Biochemist: The target is a bacterial monooxygenase: MILISMIQNPPESAKEMVKRSMQMPRLPEFIKTRGPYVASVVGEGIKTLTVYDFEDSKYGEAMKHIGKSLGAFHEVPGFTYSIGVWFRAKDAYEAFGVI

The starting nanobody, numbered sequentially along the chain, is: QVQLVESGGGLVQAGGSLRLSCAASGRTSSISVMGWFRQAPGKEREIVGAIVLALGVTYYADSVRGRVTISRDYAQNTVYLQMNSLKPEDTAVYYCAAADSFGFPMDDFEGRADYWGQGTQVTVSS

Modelled complex:
């Protein structure tokens, strides 16, 4: 199962975001992480994308850990986030009944 | 293609101070985080602290908080670890490490480090 998070913050909070990220607890090893990947978007600020990969049966446990990590940023001014479930193409297309 | 060389280790009395240096050479432009680890005899290697080079943001492990400072000399690609109020329990081999990325928890730094120094011995006598 794939979770993708998108963190957004204004440039003036960048040092505070990095400071908090350095102090976050490590995720359990069953959660494979890719990134972070960072983009700067004029008028929107800094966007940070992280990909999480874990066994589908561990979704509830994974969300507890990932949600707690995102909680480290709640008090940073202008911090927002989104998180969504994505499927690998093969799994999605099998569910659609096309393969 | 990055080399890290530690220096400044040695024997020091309890309560004393020591400054370690880590000089980076080679393709150093990719380095984003530099930091220090230590390994005491019979113990697992543990983080001491780190610095995000471009931002100057530092991290210190609780075991050394208030006793150590990490600083950087941009002109020489060198990071320093100033250790004060040294205790016998600070006796260890100290390793410099570097990573090409940042924005991750420092508990992950050991697994994320792309480059390691060979280590320098620090011995604190009572």
């Amino acid at each position: 199962m794939i979770l993708i998070s998108m963190i957004q913050n204004p440039p003036e909070s960048a040092k505070e975001m990095v400071k908090r990220s350095m102090q976050m607890p490590r995720l359990p090893e069953f959660i494979k992480t890719r990134g972070p990947y960072v983009a700067s978007v004029v008028g929107e600020g800094i966007k940070t994308l992280t990909v999480y990969d874990f066994e589908d049966s561990k979704y509830g446990e994974a969300m507890k850990h990932i949600g707690k990590s995102l909680g480290a940023f709640h008090e940073v001014p202008g911090f927002t986030y989104s998180i969504g479930v994505w499927f690998r193409a093969k799994d999605a297309y099998e569910a659609f009944g096309v393969i | 293609q990055v080399q890290l060389v530690e220096s400044g280790g040695g024997l020091v009395q309890a309560g004393g101070s020591l400054r370690l240096s880590c000089a980076a050479s080679g393709r150093t432009s990719s380095i984003s985080v530099m930091g220090w680890f230590r390994q005491a005899p019979g113990k697992e290697r543990e983080i001491v602290g780190a610095i995000v080079l471009a931002l100057g943001v530092t991290y210190y492990a609780d075991s050394v908080r208030g006793r150590v400072t990490i600083s950087r000399d941009y002109a020489q690609n060198t990071v320093y670890l100033q250790m004060n109020s040294l205790k016998p329990e600070d006796t260890a081999v100290y390793y410099c490490a570097a990573a090409d990325s940042f924005g991750f928890p420092m508990d992950d730094f050991e697994g994320r480090a792309d480059y390691w120094g060979q280590g320098t011995q620090v011995t604190v006598s009572s």

Structural biologist: All structures and binding effects here come from computed models of the complex, not from measurements.

Biochemist: The first round changes binder Leu55 to Phe and Gly103 to Thr. Leu55, in CDR2, rests on target Val18; Gly103, in CDR3, grazes target Ser21 and Pro36. Is the interaction likely to be reinforced?

Structural biologist: No, it is predicted to be much undermined. No reliable pose emerges, so contacts cannot explain it. The starting design remains the template.

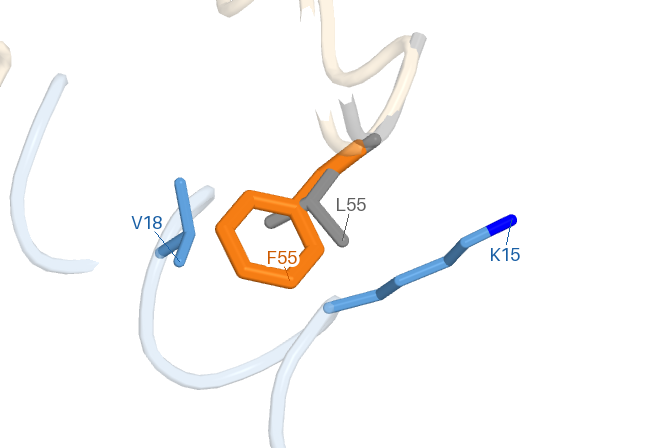
Leu55 to Phe near target Lys15 and Val18, with old side chains gray, new ones orange and target residues blue. Each close-up shows one of several predicted models, with close polar atoms joined by dashes; the text follows the consensus of the predictions, so the two can differ.

Biochemist: Could Gly103 to Val with Asp108 to Thr boost predicted binding? Asp108, in CDR3, forms a salt bridge with target Arg26.

Structural biologist: No, the pair is predicted to reduce binding, and the pose is uncertain. Threonine lacks the charge for that bridge, which may contribute.

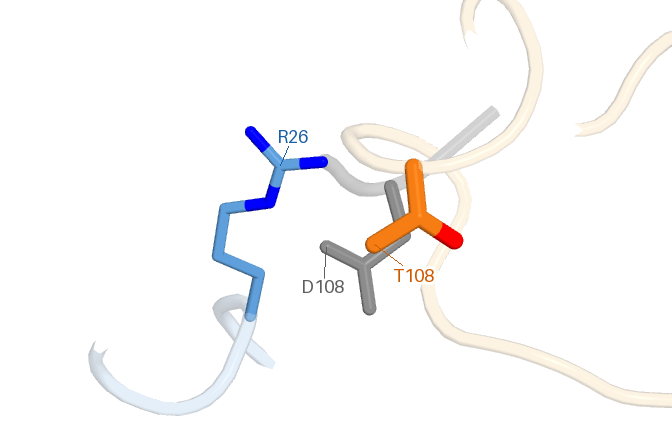
Asp108 to Thr beside target Arg26.

Biochemist: Evaluate Phe102 to Tyr with Asp108 to Met. Phe102, in CDR3, lies against target Val18.

Structural biologist: It probably falls far below the template, with no dependable placement. The acid is lost again, and a hydroxyl may suit hydrophobic Val18 poorly.

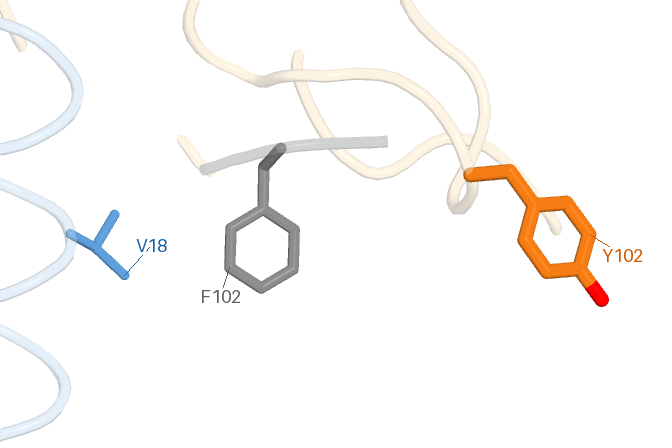
Phe102 to Tyr, overlaid on the earlier pose, near target Val18.

Biochemist: Do Val57 to Ala and Pro105 to Phe reinforce the modelled interaction? Val57, in CDR2, contacts target Lys15, Val18 and Lys19; Pro105, in CDR3, meets target Met24 and Pro25.

Structural biologist: No, they are expected to weaken it greatly, and the model cannot settle on a pose. Alanine may cover less helix, while phenylalanine may crowd the target's loop.

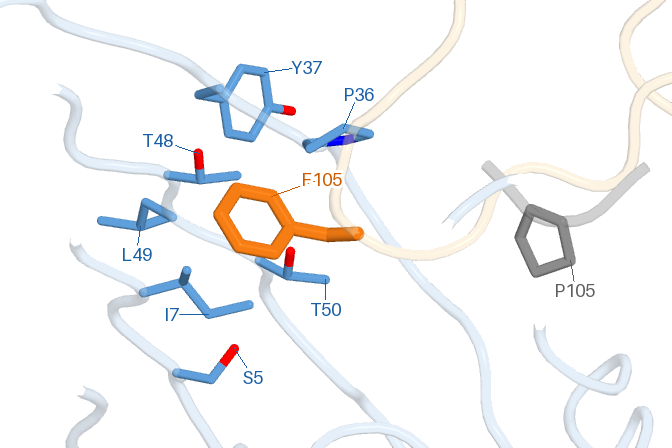
Pro105 to Phe, overlaid on the earlier pose, near target Ile7, Pro36 and Thr50.

Biochemist: Could Val57 to Tyr and Pro105 to Tyr, at those same contacts, boost computed binding?

Structural biologist: No, predicted binding drops sharply, again without a trustworthy pose. Both rounds put an aromatic ring at 105, but both also remove Val57, so either position could be responsible.

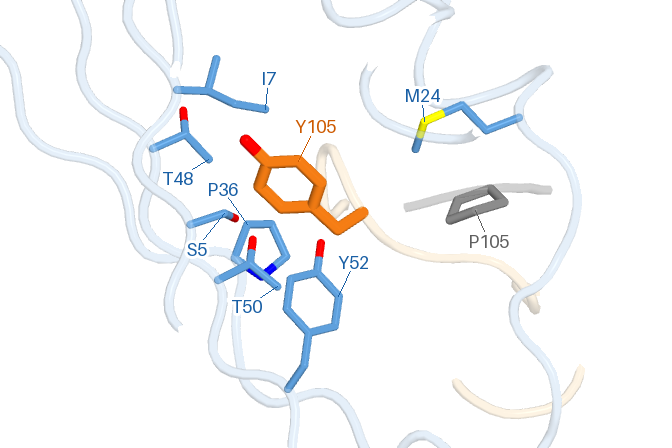
Pro105 to Tyr, overlaid on the earlier pose, near target Met24, Pro36 and Tyr52.

Biochemist: How does Gly103 to Tyr with Pro105 to Ser compare?

Structural biologist: It probably matches the template, which stays. Tyr103 reaches target Met17, Val18, Ser21, Pro36 and Thr48. Ser105 hydrogen-bonds to the target's Met24 backbone, and binder Asp107 gains packing and a hydrogen bond at target Arg26. These gains may offset the loss of proline's packing and rigidity.

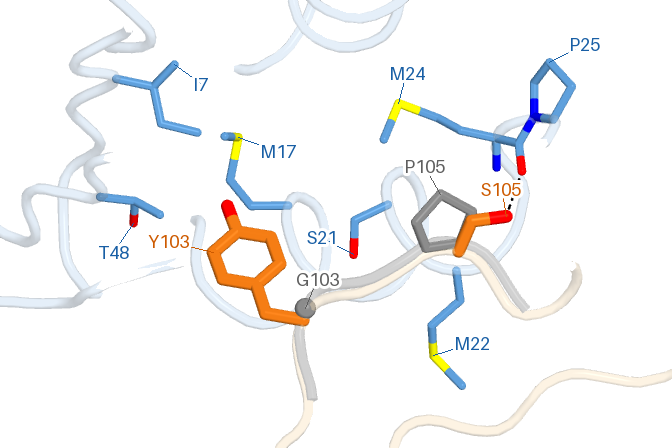
Gly103 to Tyr and Pro105 to Ser among target Met17, Ser21, Met24 and Thr48.

Biochemist: Are Thr58 to Leu and Phe104 to Tyr expected to strengthen the interaction? Thr58, in CDR2, brushes target Met22; Phe104, in CDR3, brushes Ser21 and Met22.

Structural biologist: No, they are predicted to undermine it severely. The pose is unresolved, and such light original contacts offer no explanation.

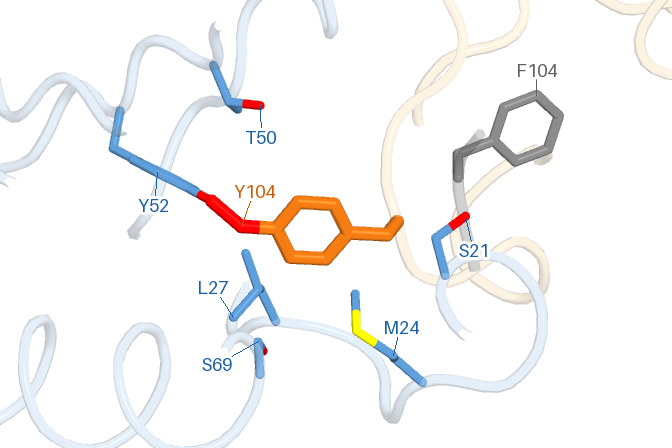
Phe104 to Tyr near target Ser21, Met24 and Tyr52.

Biochemist: Could Gly103 to Asn with Asp108 to Thr improve predicted binding?

Structural biologist: No, computed binding falls greatly, with no credible pose. Every variant lacking Asp108 fares worse, which suggests its bridge to target Arg26 matters, though it is never replaced alone.

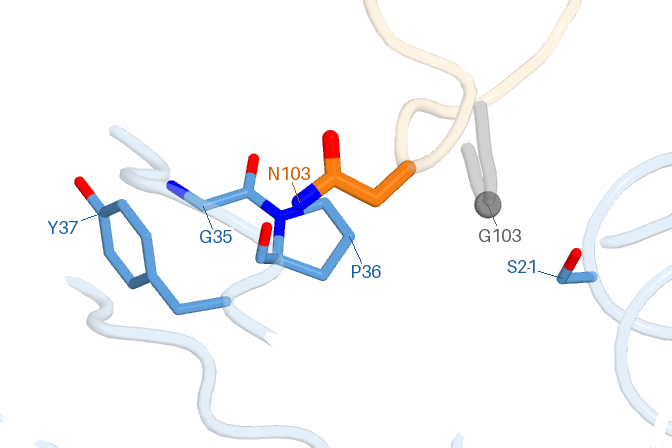
Gly103 to Asn, overlaid on the earlier pose, near target Ser21 and Pro36.

Biochemist: Evaluate Thr58 to Ile with Gly103 to Asp, both at lightly touching positions.

Structural biologist: It probably underperforms badly, and its placement is unclear. Bulk at 103 seems an insufficient explanation, since tyrosine fits there alongside Ser105. A charge beside target Pro36 might be costly, as might losing Thr58.

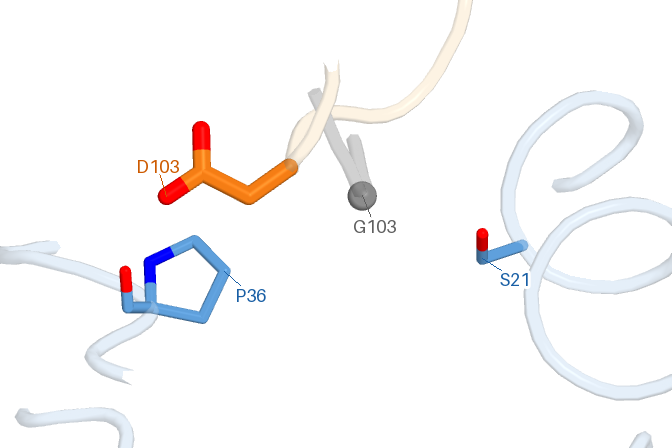
Gly103 to Asp beside target Ser21 and Pro36.

Biochemist: Do Phe102 to Ile and Asp107 to Glu reinforce the modelled interaction? Phe102 covers target Val18, while Asp107, in CDR3, skims Met24, Pro25 and Arg26.

Structural biologist: No, they are expected to undermine it. Glu107 makes hydrogen bonds with target Arg26, but Ile102 only grazes Val18 and Pro36. Losing the ring's packing may outweigh the new bonds.

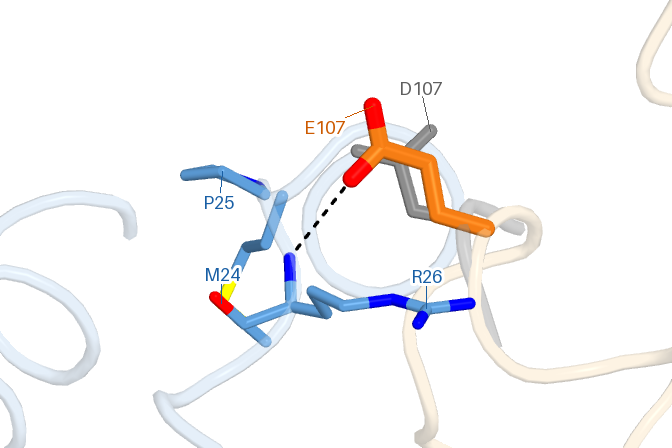
Asp107 to Glu near target Met24, Pro25 and Arg26.

Biochemist: Could Pro105 to Thr with Arg112 to Gln boost predicted binding? Arg112, in CDR3, hydrogen-bonds to the backbone of target Gly35.

Structural biologist: No, expected binding falls steeply, and no convincing pose forms. Glutamine may be too short to reach Gly35, though the replacement at 105 could also contribute.

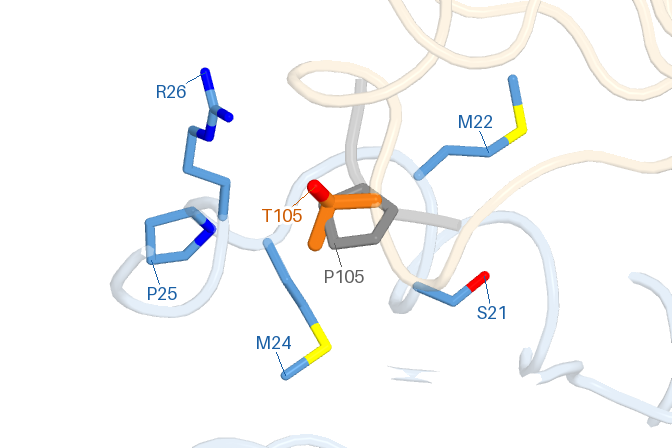
Pro105 to Thr near target Met22, Met24 and Pro25.

Biochemist: How does Ser101 to Asp with Arg112 to Tyr compare? Ser101, in CDR3, has no lasting target contact.

Structural biologist: It probably underperforms the template. Neither new residue holds the target, so the Gly35 bond disappears, and binder Pro105 slips off target Pro25. Arg112 may help seat the whole loop.

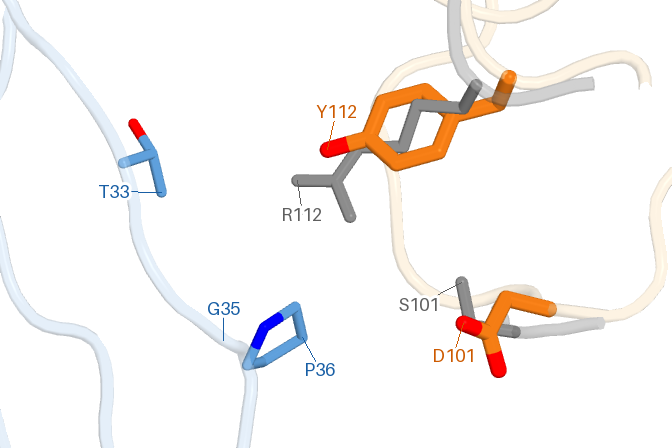
Arg112 to Tyr and Ser101 to Asp near target Thr33, Gly35 and Pro36.

Biochemist: Is the modelled interaction reinforced by Leu55 to Met and Pro105 to Glu? The original residues rest on target Val18 and on Met24 and Pro25, respectively.

Structural biologist: No, it is predicted to be much weakened, with no reliable pose. Glutamate would bring charge to a nonpolar patch, and methionine is more flexible than leucine; either could hurt.

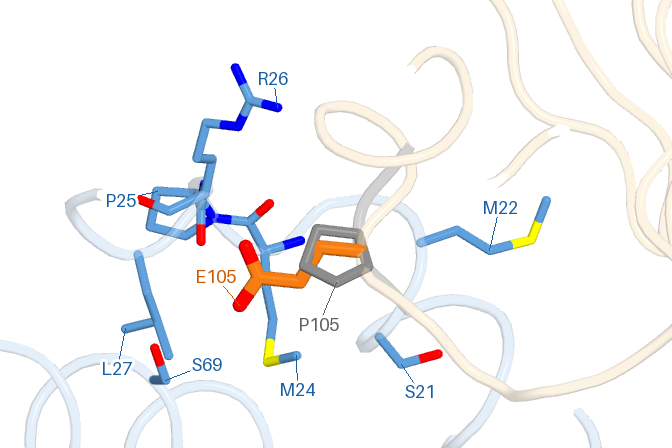
Pro105 to Glu, overlaid on the earlier pose, near target Met24, Pro25 and Arg26.

Biochemist: Could Ser32 to Gly and Met34 to Val boost computed binding? Both sit in CDR1, without steady target contacts.

Structural biologist: Yes, they are predicted to boost it, and this becomes the template. Neither new residue engages the target, so direct contacts don't explain the gain. Perhaps they change how CDR1 supports the neighbouring loops.

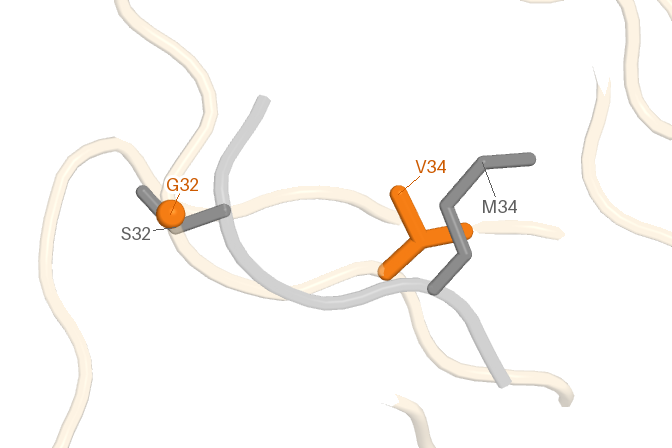
Ser32 to Gly and Met34 to Val, with no target residue close enough to draw.

Biochemist: Evaluate Tyr59 to Leu with Asp107 to Lys. Tyr59, in CDR2, lies on target Met22 and Gln23, and Asp107's backbone now hydrogen-bonds to Arg26.

Structural biologist: It probably underperforms the new template. Leu59 keeps both contacts and adds target Lys19, but Lys107 hardly reaches Arg26, perhaps because like charges repel. Binder Val52 and Val57 also lose their packing on target Val18, as does binder Met106 on Met22.

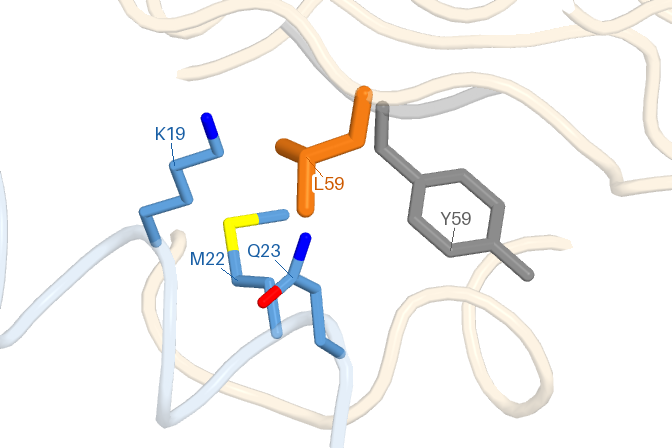
Tyr59 to Leu beside target Lys19, Met22 and Gln23.

Biochemist: Do Phe104 to His and Arg112 to Ser strengthen the modelled interaction? In this template, Phe104 presses on target Pro36 and Arg112 still bonds to Gly35.

Structural biologist: No, they are expected to undermine it heavily, leaving the pose in doubt. Histidine is more polar than phenylalanine, and serine lacks arginine's reach, so both contacts may suffer.

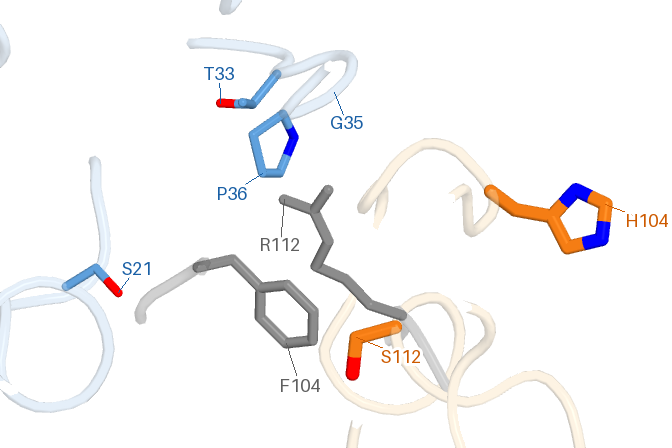
Phe104 to His and Arg112 to Ser, overlaid on the earlier pose, near target Gly35 and Pro36.

Biochemist: Could Val33 to Leu in CDR1 and Gly111 to Asp in CDR3 boost predicted binding? Neither original residue steadily touches the target.

Structural biologist: Yes, computed binding improves, and both join the template. Leu33 brushes target Met22, while Asp111 forms a salt bridge with Arg26. A second acid bridging to that arginine plausibly helps, though leucine may share the credit.

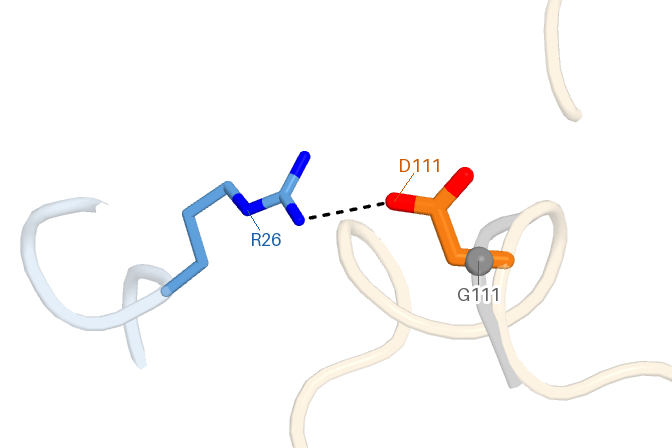
Gly111 to Asp beside target Arg26.

Biochemist: How does Ser101 to Arg with Asp111 to Gly compare? Ser101 now grazes target Pro36, and Asp111 holds that bridge.

Structural biologist: It probably underperforms, so the template stands. Arg101 lies against target Tyr37 and binder Phe104 gains packing on Pro36, but the bridge is gone. That supports a role for Asp111 without isolating it.

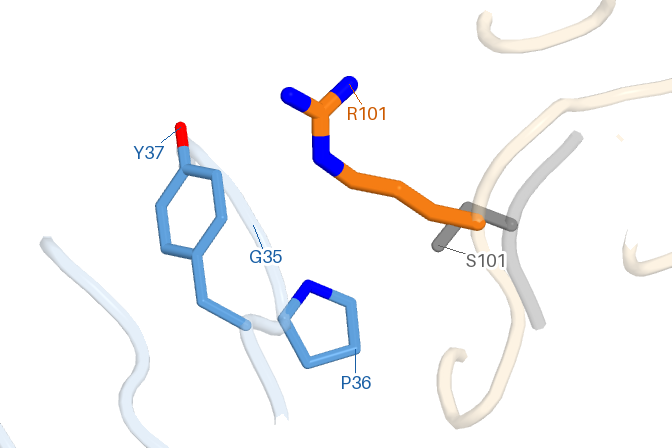
Ser101 to Arg near target Gly35, Pro36 and Tyr37.

Biochemist: Which design is best overall?

Structural biologist: The one carrying Ser32 to Gly, Val33 to Leu, Met34 to Val and Gly111 to Asp. It is predicted to bind far better than the start, with moderate confidence in its interface: QVQLVESGGGLVQAGGSLRLSCAASGRTSSIGLVGWFRQAPGKEREIVGAIVLALGVTYYADSVRGRVTISRDYAQNTVYLQMNSLKPEDTAVYYCAAADSFGFPMDDFEDRADYWGQGTQVTVSS

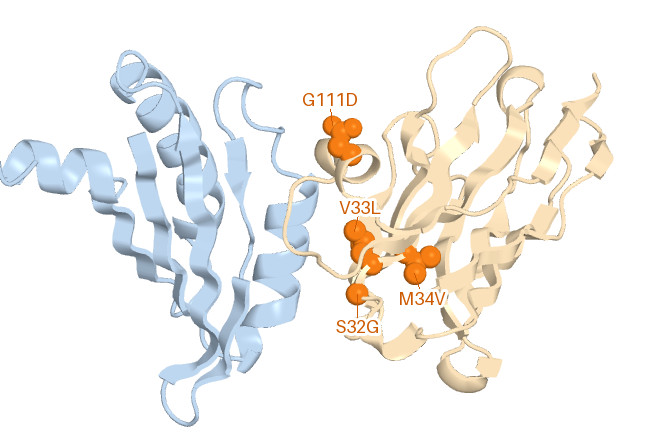
The final complex, with the target pale blue, the binder pale orange and side chains differing from the start as orange spheres.

Biochemist: What does this target want from a binder?

Structural biologist: The predictions favor hydrophobic cover for the target helix around Val18 and Met22, supplied by binder Val52, Leu55, Val57, Tyr59, Phe102 and Met106, whose backbone also bonds to Met22. They favor compact Pro105 against the target's Met24 to Arg26 loop, acids at 107, 108 and 111 around Arg26, and long Arg112 reaching the Gly35 backbone. Changes in CDR1 may help indirectly.

They disfavor removing those acids or Arg112, placing lysine near Arg26, putting aromatic or charged residues at 105, and replacing Phe102 or Phe104. Extra contacts alone do not ensure better predicted binding, and because every replacement comes paired with another, each single-position preference remains an inference.